Tuning a minibinder against lysozyme

The target is lysozyme, with this sequence: MQNNLLDLIIDHEGMILKVYDDSTGQEVGAGDILVGHPTIGVGRNIAKDGLGISEDEAKSLLLNDILRVEAEIKDFPIEHLSDVRKAVVIDMAFNMGITRFNPKKWPNFFKAIEERNWTKASSEMVSSLWARQTKRRAQRLSEMMISGKWL

The starting design is a 90-residue minibinder: LEDLFDFDDPEFQELLDNPDKKEEAENLRDLFIELAKEVKNEEDFQKAIAKSFKFMDYILDAYGDSPIYGSLNKIMLRFLSRLEKRYGER

Computed backbone of the complex, before any changes:
């Protein structure tokens, strides 16, 4: 029964997986001027006055994004890491993207990871440009890398 | 103690010679001396990590991402590296 209602509403509203202007039907990007409301999915108004997303929806999107990041980094030499140290690597990949964060771009960091040299891995983290840009995030993750403990 | 931290390290001595940075370098040295006496096992090493990063949280709050933060952080990580070799997880 619920599938028929879902299909009906999708047919009427459409399903658009990039943000679009609900008045023009055109996808919008950074710097674009909106005529209507920024909308996504099946007619979901995400403007300040719209429904936006719920906390549960935000967490579901995050889980999907984490799964995507995990797939992207599956070939990184991290299989031996505890859950905590894997979370550090996942957080870094989530933040930077794998174009900027990978064994080719961070050779000394991943060598330290392979050697289980946690203080060296932390040293590579805190000496990076990424650390200067993120500050406390990098410091927290560097402590987690050394301790192997959730903070 | 001396095998955990080289007090003659030129980078550390440079901080001690700078009036603006000397107090914090001395605070870090005092922390190292305390930790060297306290740490006897992995549980103590975990506490040493937390104490060391608490000090660096203070430095970041007080001085931001600055040369003193960078220098003290590097020195702290060298000390923790030597503790890790002796007391770190297996």
């Amino acid at each position: 029964m619920q599938n028929n209602l879902l299909d009906l509403i999708i047919d009427h509203e459409g399903m658009i997986l990039k943000v679009y202007d609900d008045s023009t039907g055109q996808e919008v990007g950074a710097g674009d001027i909106l005529v209507g409301h920024p909308t996504i999915g099946v007619g979901r108004n995400i403007a300040k006055d719209g429904l936006g997303i719920s906390e549960d929806e935000a967490k579901s999107l995050l889980l999907n994004d984490i799964l995507r990041v995990e797939a992207e980094i599956k070939d990184f030499p991290i299989e031996h890491l505890s859950d905590v140290r894997k979370a550090v690597v996942i957080d870094m990949a989530f933040n930077m993207g794998i174009t900027r964060f990978n064994p080719k771009k961070w050779p000394n960091f991943f060598k330290a990871i392979e050697e289980r040299n946690w203080t060296k891995a932390s040293s590579e983290m805190v000496s990076s440009l990424w650390a200067r840009q993120t500050k406390r995030r990098a410091q927290r993750l560097s402590e987690m890398m050394i301790s192997g403990k959730w903070l | 103690l001396e095998d955990l931290f080289d007090f003659d390290d030129p980078e550390f001595q440079e901080l001690l010679d700078n009036p603006d940075k000397k107090e914090e370098a001395e605070n870090l040295r005092d922390l190292f001396i305390e930790l060297a006496k306290e740490v006897k096992n992995e549980e103590d090493f975990q506490k040493a990590i937390a104490k060391s990063f608490k000090f660096m949280d203070y430095i970041l709050d007080a001085y931001g991402d600055s040369p003193i933060y960078g220098s003290l952080n590097k020195i702290m990580l060298r000390f923790l590296s030597r503790l890790e070799k002796r007391y770190g997880e297996r």

All structures and effects on binding here are a prediction model's presumably reasonable guesses, and none has been measured.

The first trial makes the substitution I33V in helix 2 of the binder, where I33 has no steady contact with the target. Following I33V, predicted binding is essentially unaltered. The valine makes no lasting contact either, so losing a methyl group here probably costs the interface little. The starting design remains the template, meaning the best design so far, on which the next trial is built.

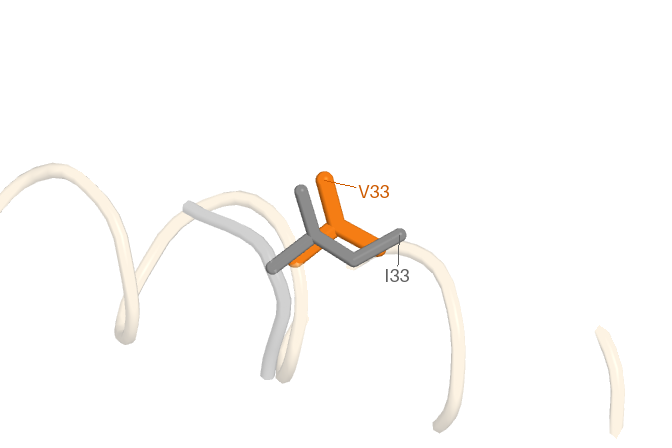
Close-up of I33V with the old side chain gray and the new one orange; target residues, blue in these close-ups, are too distant to be drawn here. The close-ups each come from a single predicted structure, whose polar contacts are dashed; some don't hold up in repeat predictions, and the text doesn't count them.

Trial 2 is Q46L/E84L. Q46, in helix 3, hydrogen-bonds to the backbone of target S147 and rests against S147 and K149. E84, in helix 4, lies against target W118 and T119, hydrogen-bonding to their backbone and to the T119 side chain. The Q46L/E84L variant is predicted to bind far worse and is dropped. The model cannot place it reliably on the target. A leucine side chain makes no hydrogen bonds, which is a likely cause, though the damage cannot be assigned to either substitution alone.

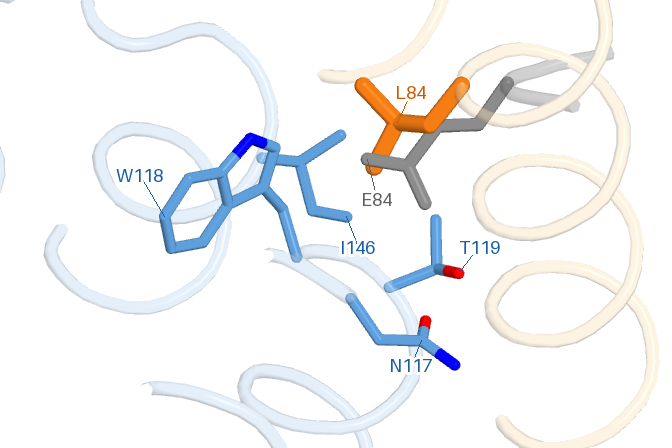
E84L overlaid on the template's pose, with target N117, W118, T119 and I146.

Trial 3 makes F45Y in helix 3, where F45 only grazes target I146. If F45Y is introduced, binding is expected to weaken sharply, so the template keeps F45. No dependable bound arrangement emerges. The faint original contact does not explain so large an effect, although the added hydroxyl might disturb the binder's own packing.

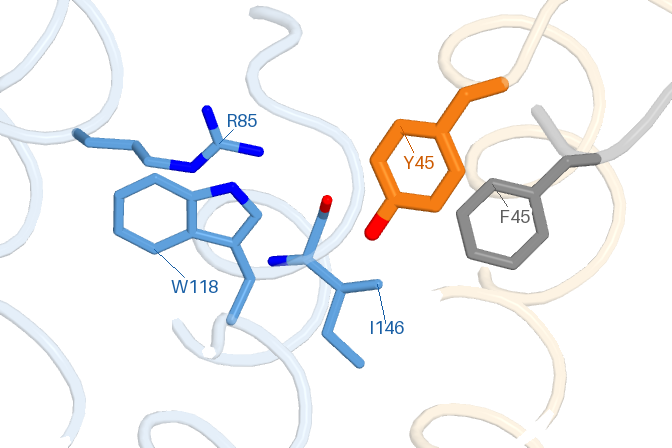
F45Y overlaid on the template's pose, with target R85, W118 and I146.

Trial 4 is F53E/L77Q. F53, in helix 3, nestles among target Q139, S142, E143 and I146, while L77, in helix 4, leans on target S122 and S123. Following F53E/L77Q, modelled binding is greatly reduced, and the pair is discarded. The binder's position on the target becomes uncertain. Both substitutions put polar groups where nonpolar side chains sat, and E53 might also repel target E143, but their effects cannot be separated.

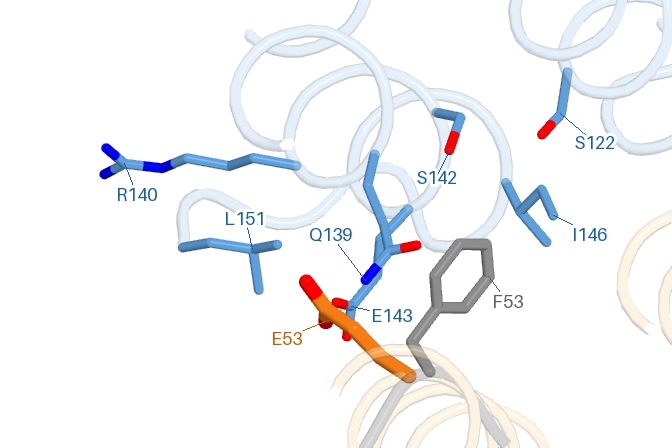
F53E overlaid on the template's pose, with target residues including Q139, S142, E143 and I146.

Trial 5 makes L60A in helix 3, where the leucine lies against target K135 and R136. The L60A variant binds far worse in the prediction, so L60 stays. Alanine has no steady hold on the target. Elsewhere, binder D65 trades its contact with target R132 for a salt bridge to K135, and binder Y69 settles against target Q139, without making up the loss. Lysine and arginine carry their charges on long hydrocarbon stems, which leucine can probably cover and alanine cannot reach.

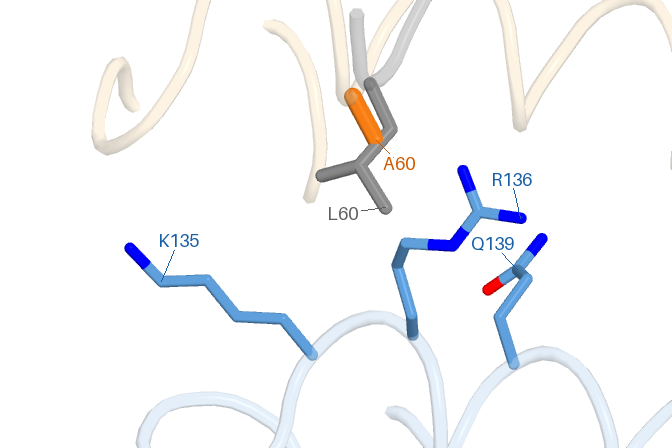
L60A with target K135, R136 and Q139.

Trial 6 is A50E/D57N, both in helix 3. A50 brushes target E143, and D57 hydrogen-bonds to target Q139. If the pair is introduced, binding is expected to stay about the same, and the template is unchanged. E50 still only brushes E143. N57 gives up the hydrogen bond and rests on target R136, while binder Y69 gains packing against Q139. The new contacts may offset the lost bond, or that bond may contribute little.

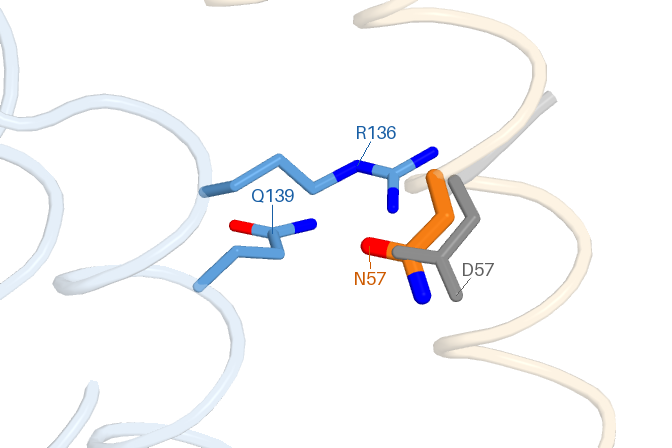
D57N with target R136 and Q139.

Trial 7 makes Y69A in helix 4, replacing a tyrosine that hydrogen-bonds to target Q139. Following Y69A, computed binding is about the same, and the template retains Y69. A69 has no steady target contact, and binder D57 also loses its bond to Q139, but the backbone of binder M56 picks one up. Target Q139 seems able to change partners at little cost.

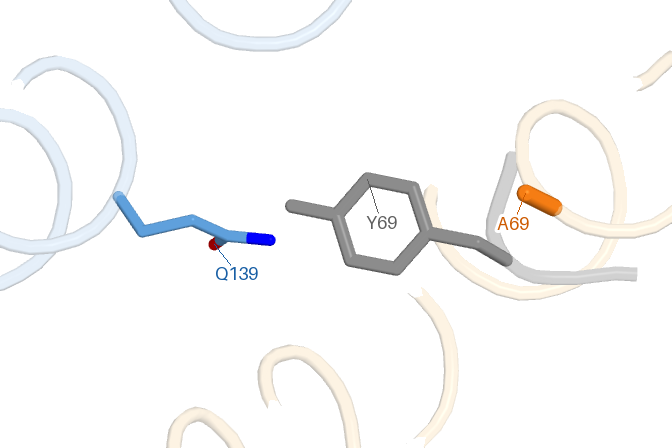
Y69A with target Q139.

Trial 8 is E84D, which shortens the binder glutamate that hydrogen-bonds to target W118 and T119. The E84D variant is predicted to bind worse and is set aside. Aspartate loses those bonds and keeps only a glancing contact with T119. Since the charge is the same, the likely issue is reach: glutamate's extra methylene lets its carboxylate meet the target backbone.

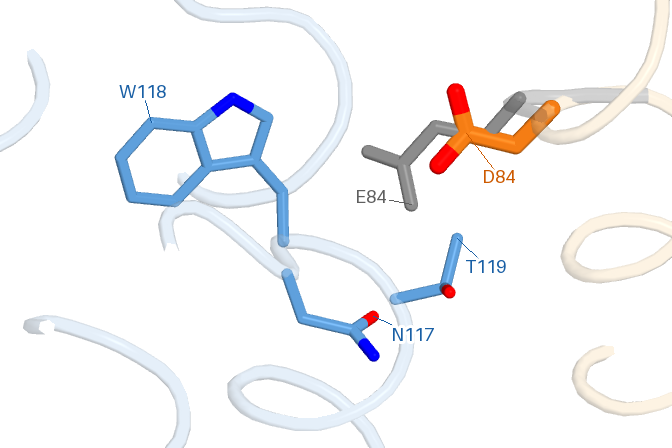
E84D with target N117, W118 and T119.

Trial 9 makes F53W, changing the binder ring that sits among target Q139, S142, E143 and I146. If F53W is introduced, predicted binding will weaken greatly, so the template stands. The model finds no convincing way to dock the variant. Tryptophan is aromatic too, but its double ring is probably the wrong size and shape for this spot.

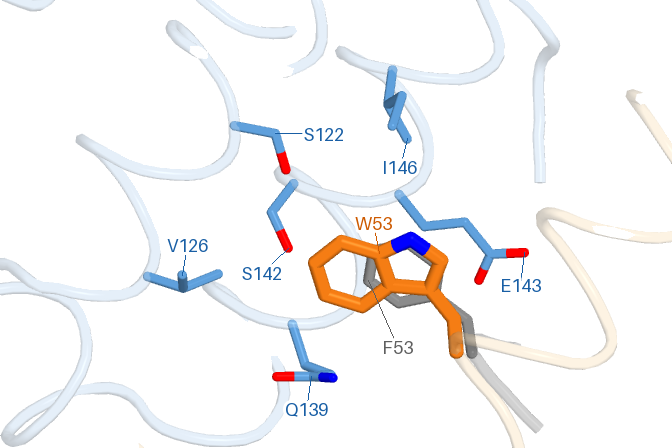
F53W with target residues including Q139, S142, E143 and I146.

Trial 10 is E42Y/Y58R, at two helix 3 positions that have no steady contact with the target. Following E42Y/Y58R, predicted binding is enhanced, and this variant becomes the template. Y42 lightly touches target S147, while R58 makes no lasting contact. Elsewhere, the backbone of binder M56 gains a hydrogen bond to target Q139, and binder Y69 packs against that same residue. The substituted residues' own contacts hardly explain the gain. A subtle shift in how the helices sit is possible, and neither substitution can take the credit alone.

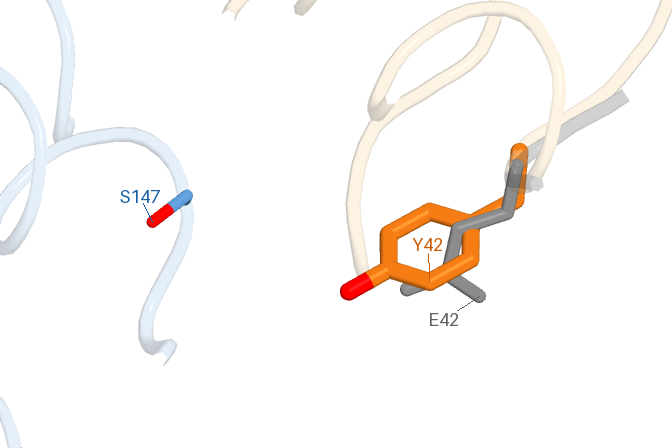
E42Y with target S147.

Trial 11 makes L77W, at the binder leucine that rests on target S122 and S123. The L77W variant is modelled as binding far worse and is not kept. Tryptophan contacts target S123 and V126, and binder L80 now meets target I146. However, binder M56 loses its bond to target Q139, and binder E84 no longer packs against target W118. The bulky ring probably nudges the binder out of its seat, so that new contacts come at the expense of existing ones.

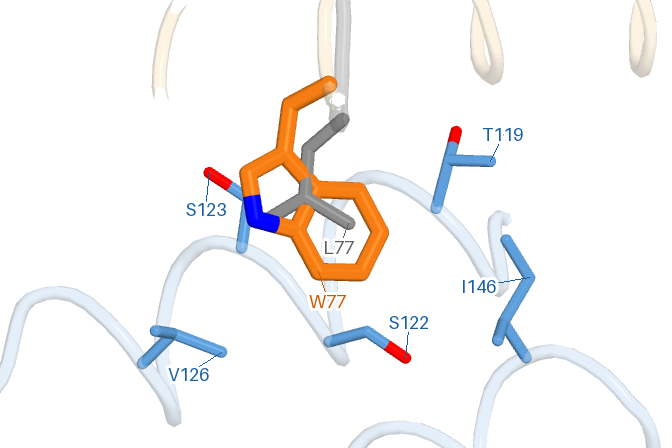
L77W with target T119, S122, S123, V126 and I146.

Trial 12 is F53M, again at the binder phenylalanine surrounded by target Q139, S142, E143 and I146. If F53M is introduced, binding is expected to fall steeply, so F53 remains. The variant has no well-defined place on the target. Methionine is nonpolar but flexible, which suggests that greasiness is not enough and that the flat, rigid shape of phenylalanine matters.

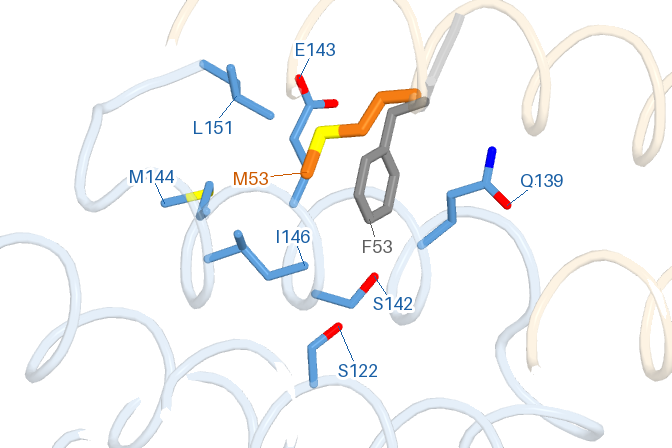
F53M overlaid on the template's pose, with target residues including Q139, S142, E143 and I146.

Trial 13 is F53H/D57G, changing that same ring along with the binder aspartate that hydrogen-bonds to target Q139. Following F53H/D57G, computed binding is much reduced, and neither substitution is adopted. The predicted complex is too uncertain to read contacts from. Histidine is smaller and more polar than phenylalanine, and glycine both removes a side chain and tends to loosen a helix, so either could contribute.

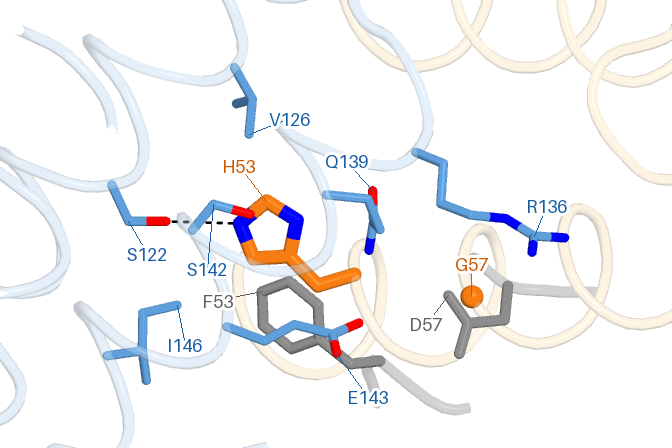
F53H/D57G with target residues including R136, Q139, S142, E143 and I146.

Trial 14 makes D61G in helix 3, where D61 forms a salt bridge with target R136. The D61G variant is predicted to bind about equally well, and the template keeps D61. Glycine only skims R136, and the bridge is gone. It may have been worth little, as is common when water competes for both charges.

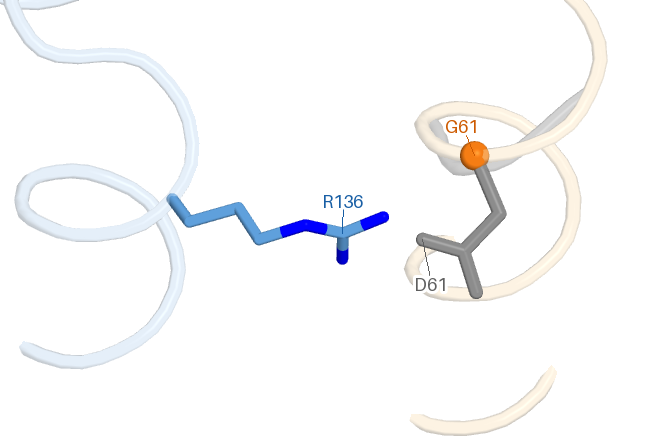
D61G with target R136.

Trial 15 is A50Q, at the binder alanine that just reaches target E143. If A50Q is introduced, modelled binding will stay about the same, so the template does too. Glutamine touches E143 just as lightly, and the bond between binder M56 and target Q139 disappears. Together with the earlier trial containing A50E, this suggests that position 50 has room for longer side chains but little for them to grip.

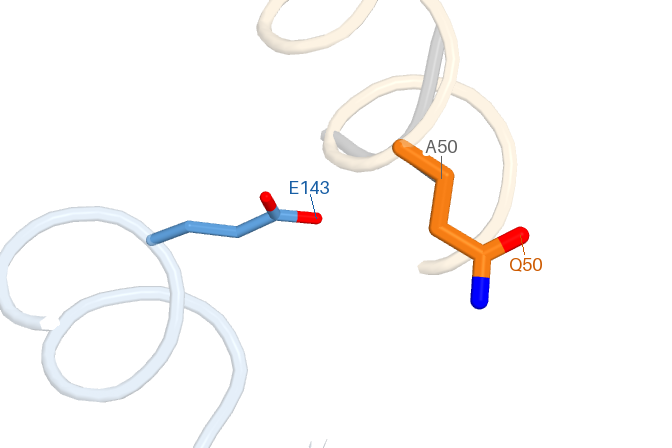
A50Q with target E143.

Trial 16 makes N73F in helix 4, where the template's asparagine has only a faint contact with target V126. Following N73F, predicted binding is enhanced, and the substitution joins E42Y/Y58R in the template. The ring packs against target V126 and Q139, and binder L77 now reaches V126 as well. Binder D65 leaves target R132 for a salt bridge with K135, while binder Y69 loses its packing against Q139. Phenylalanine likely covers a nonpolar patch around the valine that the small, polar asparagine left mostly unused.

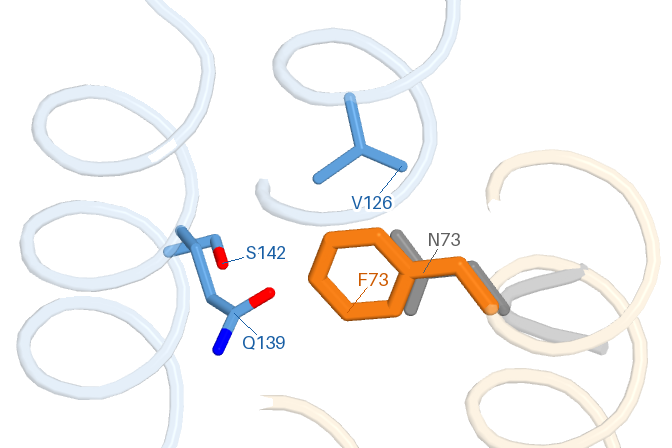
N73F with target V126, Q139 and S142.

Trial 17 is F53M/E84I. Binder F53 still sits against target Q139, S142, E143 and I146, and binder E84 still hydrogen-bonds to target W118 and T119. The F53M/E84I variant is expected to bind far worse and is dropped. The model does not settle on a bound position. F53M alone was already very costly in an earlier template, and isoleucine cannot replace glutamate's hydrogen bonds, though its share of the loss is unknown.

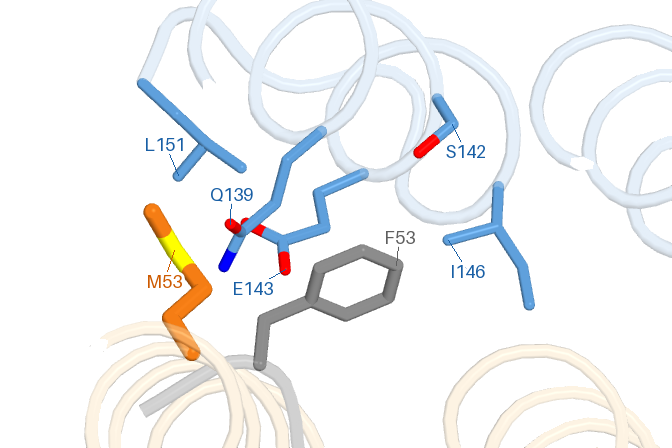
F53M with target Q139, S142, E143, I146 and L151.

Trial 18 makes F73D, replacing the binder ring that lies on target V126 and Q139. If F73D is introduced, binding is predicted to weaken drastically, so F73 stays. No trustworthy complex is modelled. Aspartate removes the ring's packing and would put a charge beside the valine, so the result fits the idea that this patch prefers a nonpolar partner.

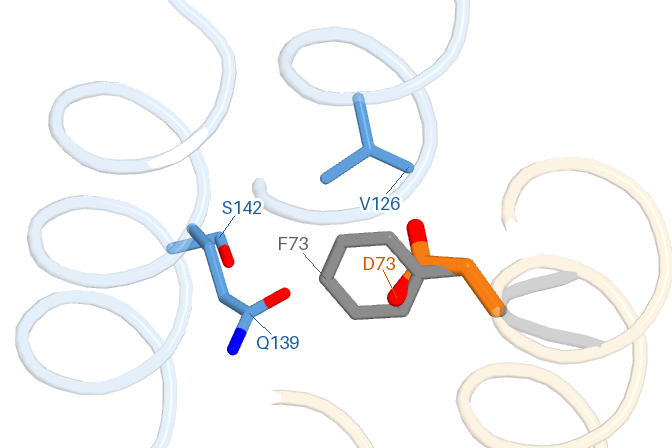
F73D overlaid on the template's pose, with target V126, Q139 and S142.

The best design overall carries E42Y/Y58R/N73F. It is predicted to bind better than the starting design, and its interface is modelled with confidence.

Its sequence is: LEDLFDFDDPEFQELLDNPDKKEEAENLRDLFIELAKEVKNYEDFQKAIAKSFKFMDRILDAYGDSPIYGSLFKIMLRFLSRLEKRYGER

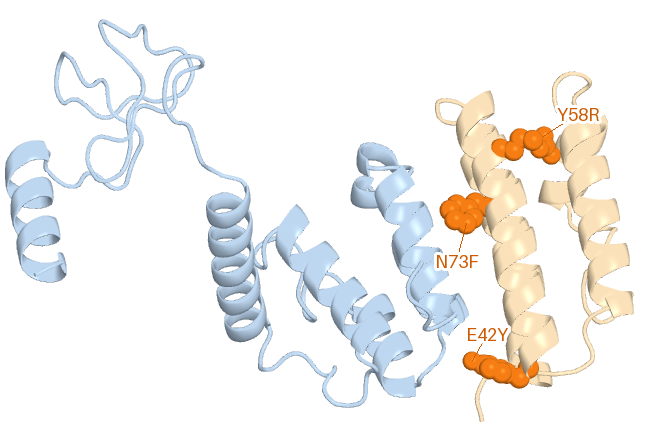
The whole final complex, with the target pale blue, the binder pale orange and the side chains changed by E42Y/Y58R/N73F as orange spheres.

The predictions favor a binder that meets this lysozyme with closely fitted nonpolar side chains on helices 3 and 4. Binder position 53 calls for phenylalanine against target Q139, S142, E143 and I146, with neither tryptophan nor methionine able to stand in. Leucine suits position 60, along target K135 and R136, and position 77, against target S122, S123 and V126. Phenylalanine is preferred at position 73, over target V126 and Q139.

Among polar contacts, the clearest preference is for glutamate at binder position 84, long enough to hydrogen-bond to the backbone of target W118 and T119. Binder Q46, which bonds to the backbone of target S147, is prudent to keep, although it was never changed alone. Binder Y42 and R58 are likewise supported only as a pair. Binder positions 33, 50, 57, 61 and 69 look more forgiving, even where a hydrogen bond or salt bridge is lost.

The predictions argue against trimming binder L60 or E84, enlarging F53 or L77 to tryptophan, putting aspartate at position 73, or adding a hydroxyl to F45, however little that residue seems to touch the target.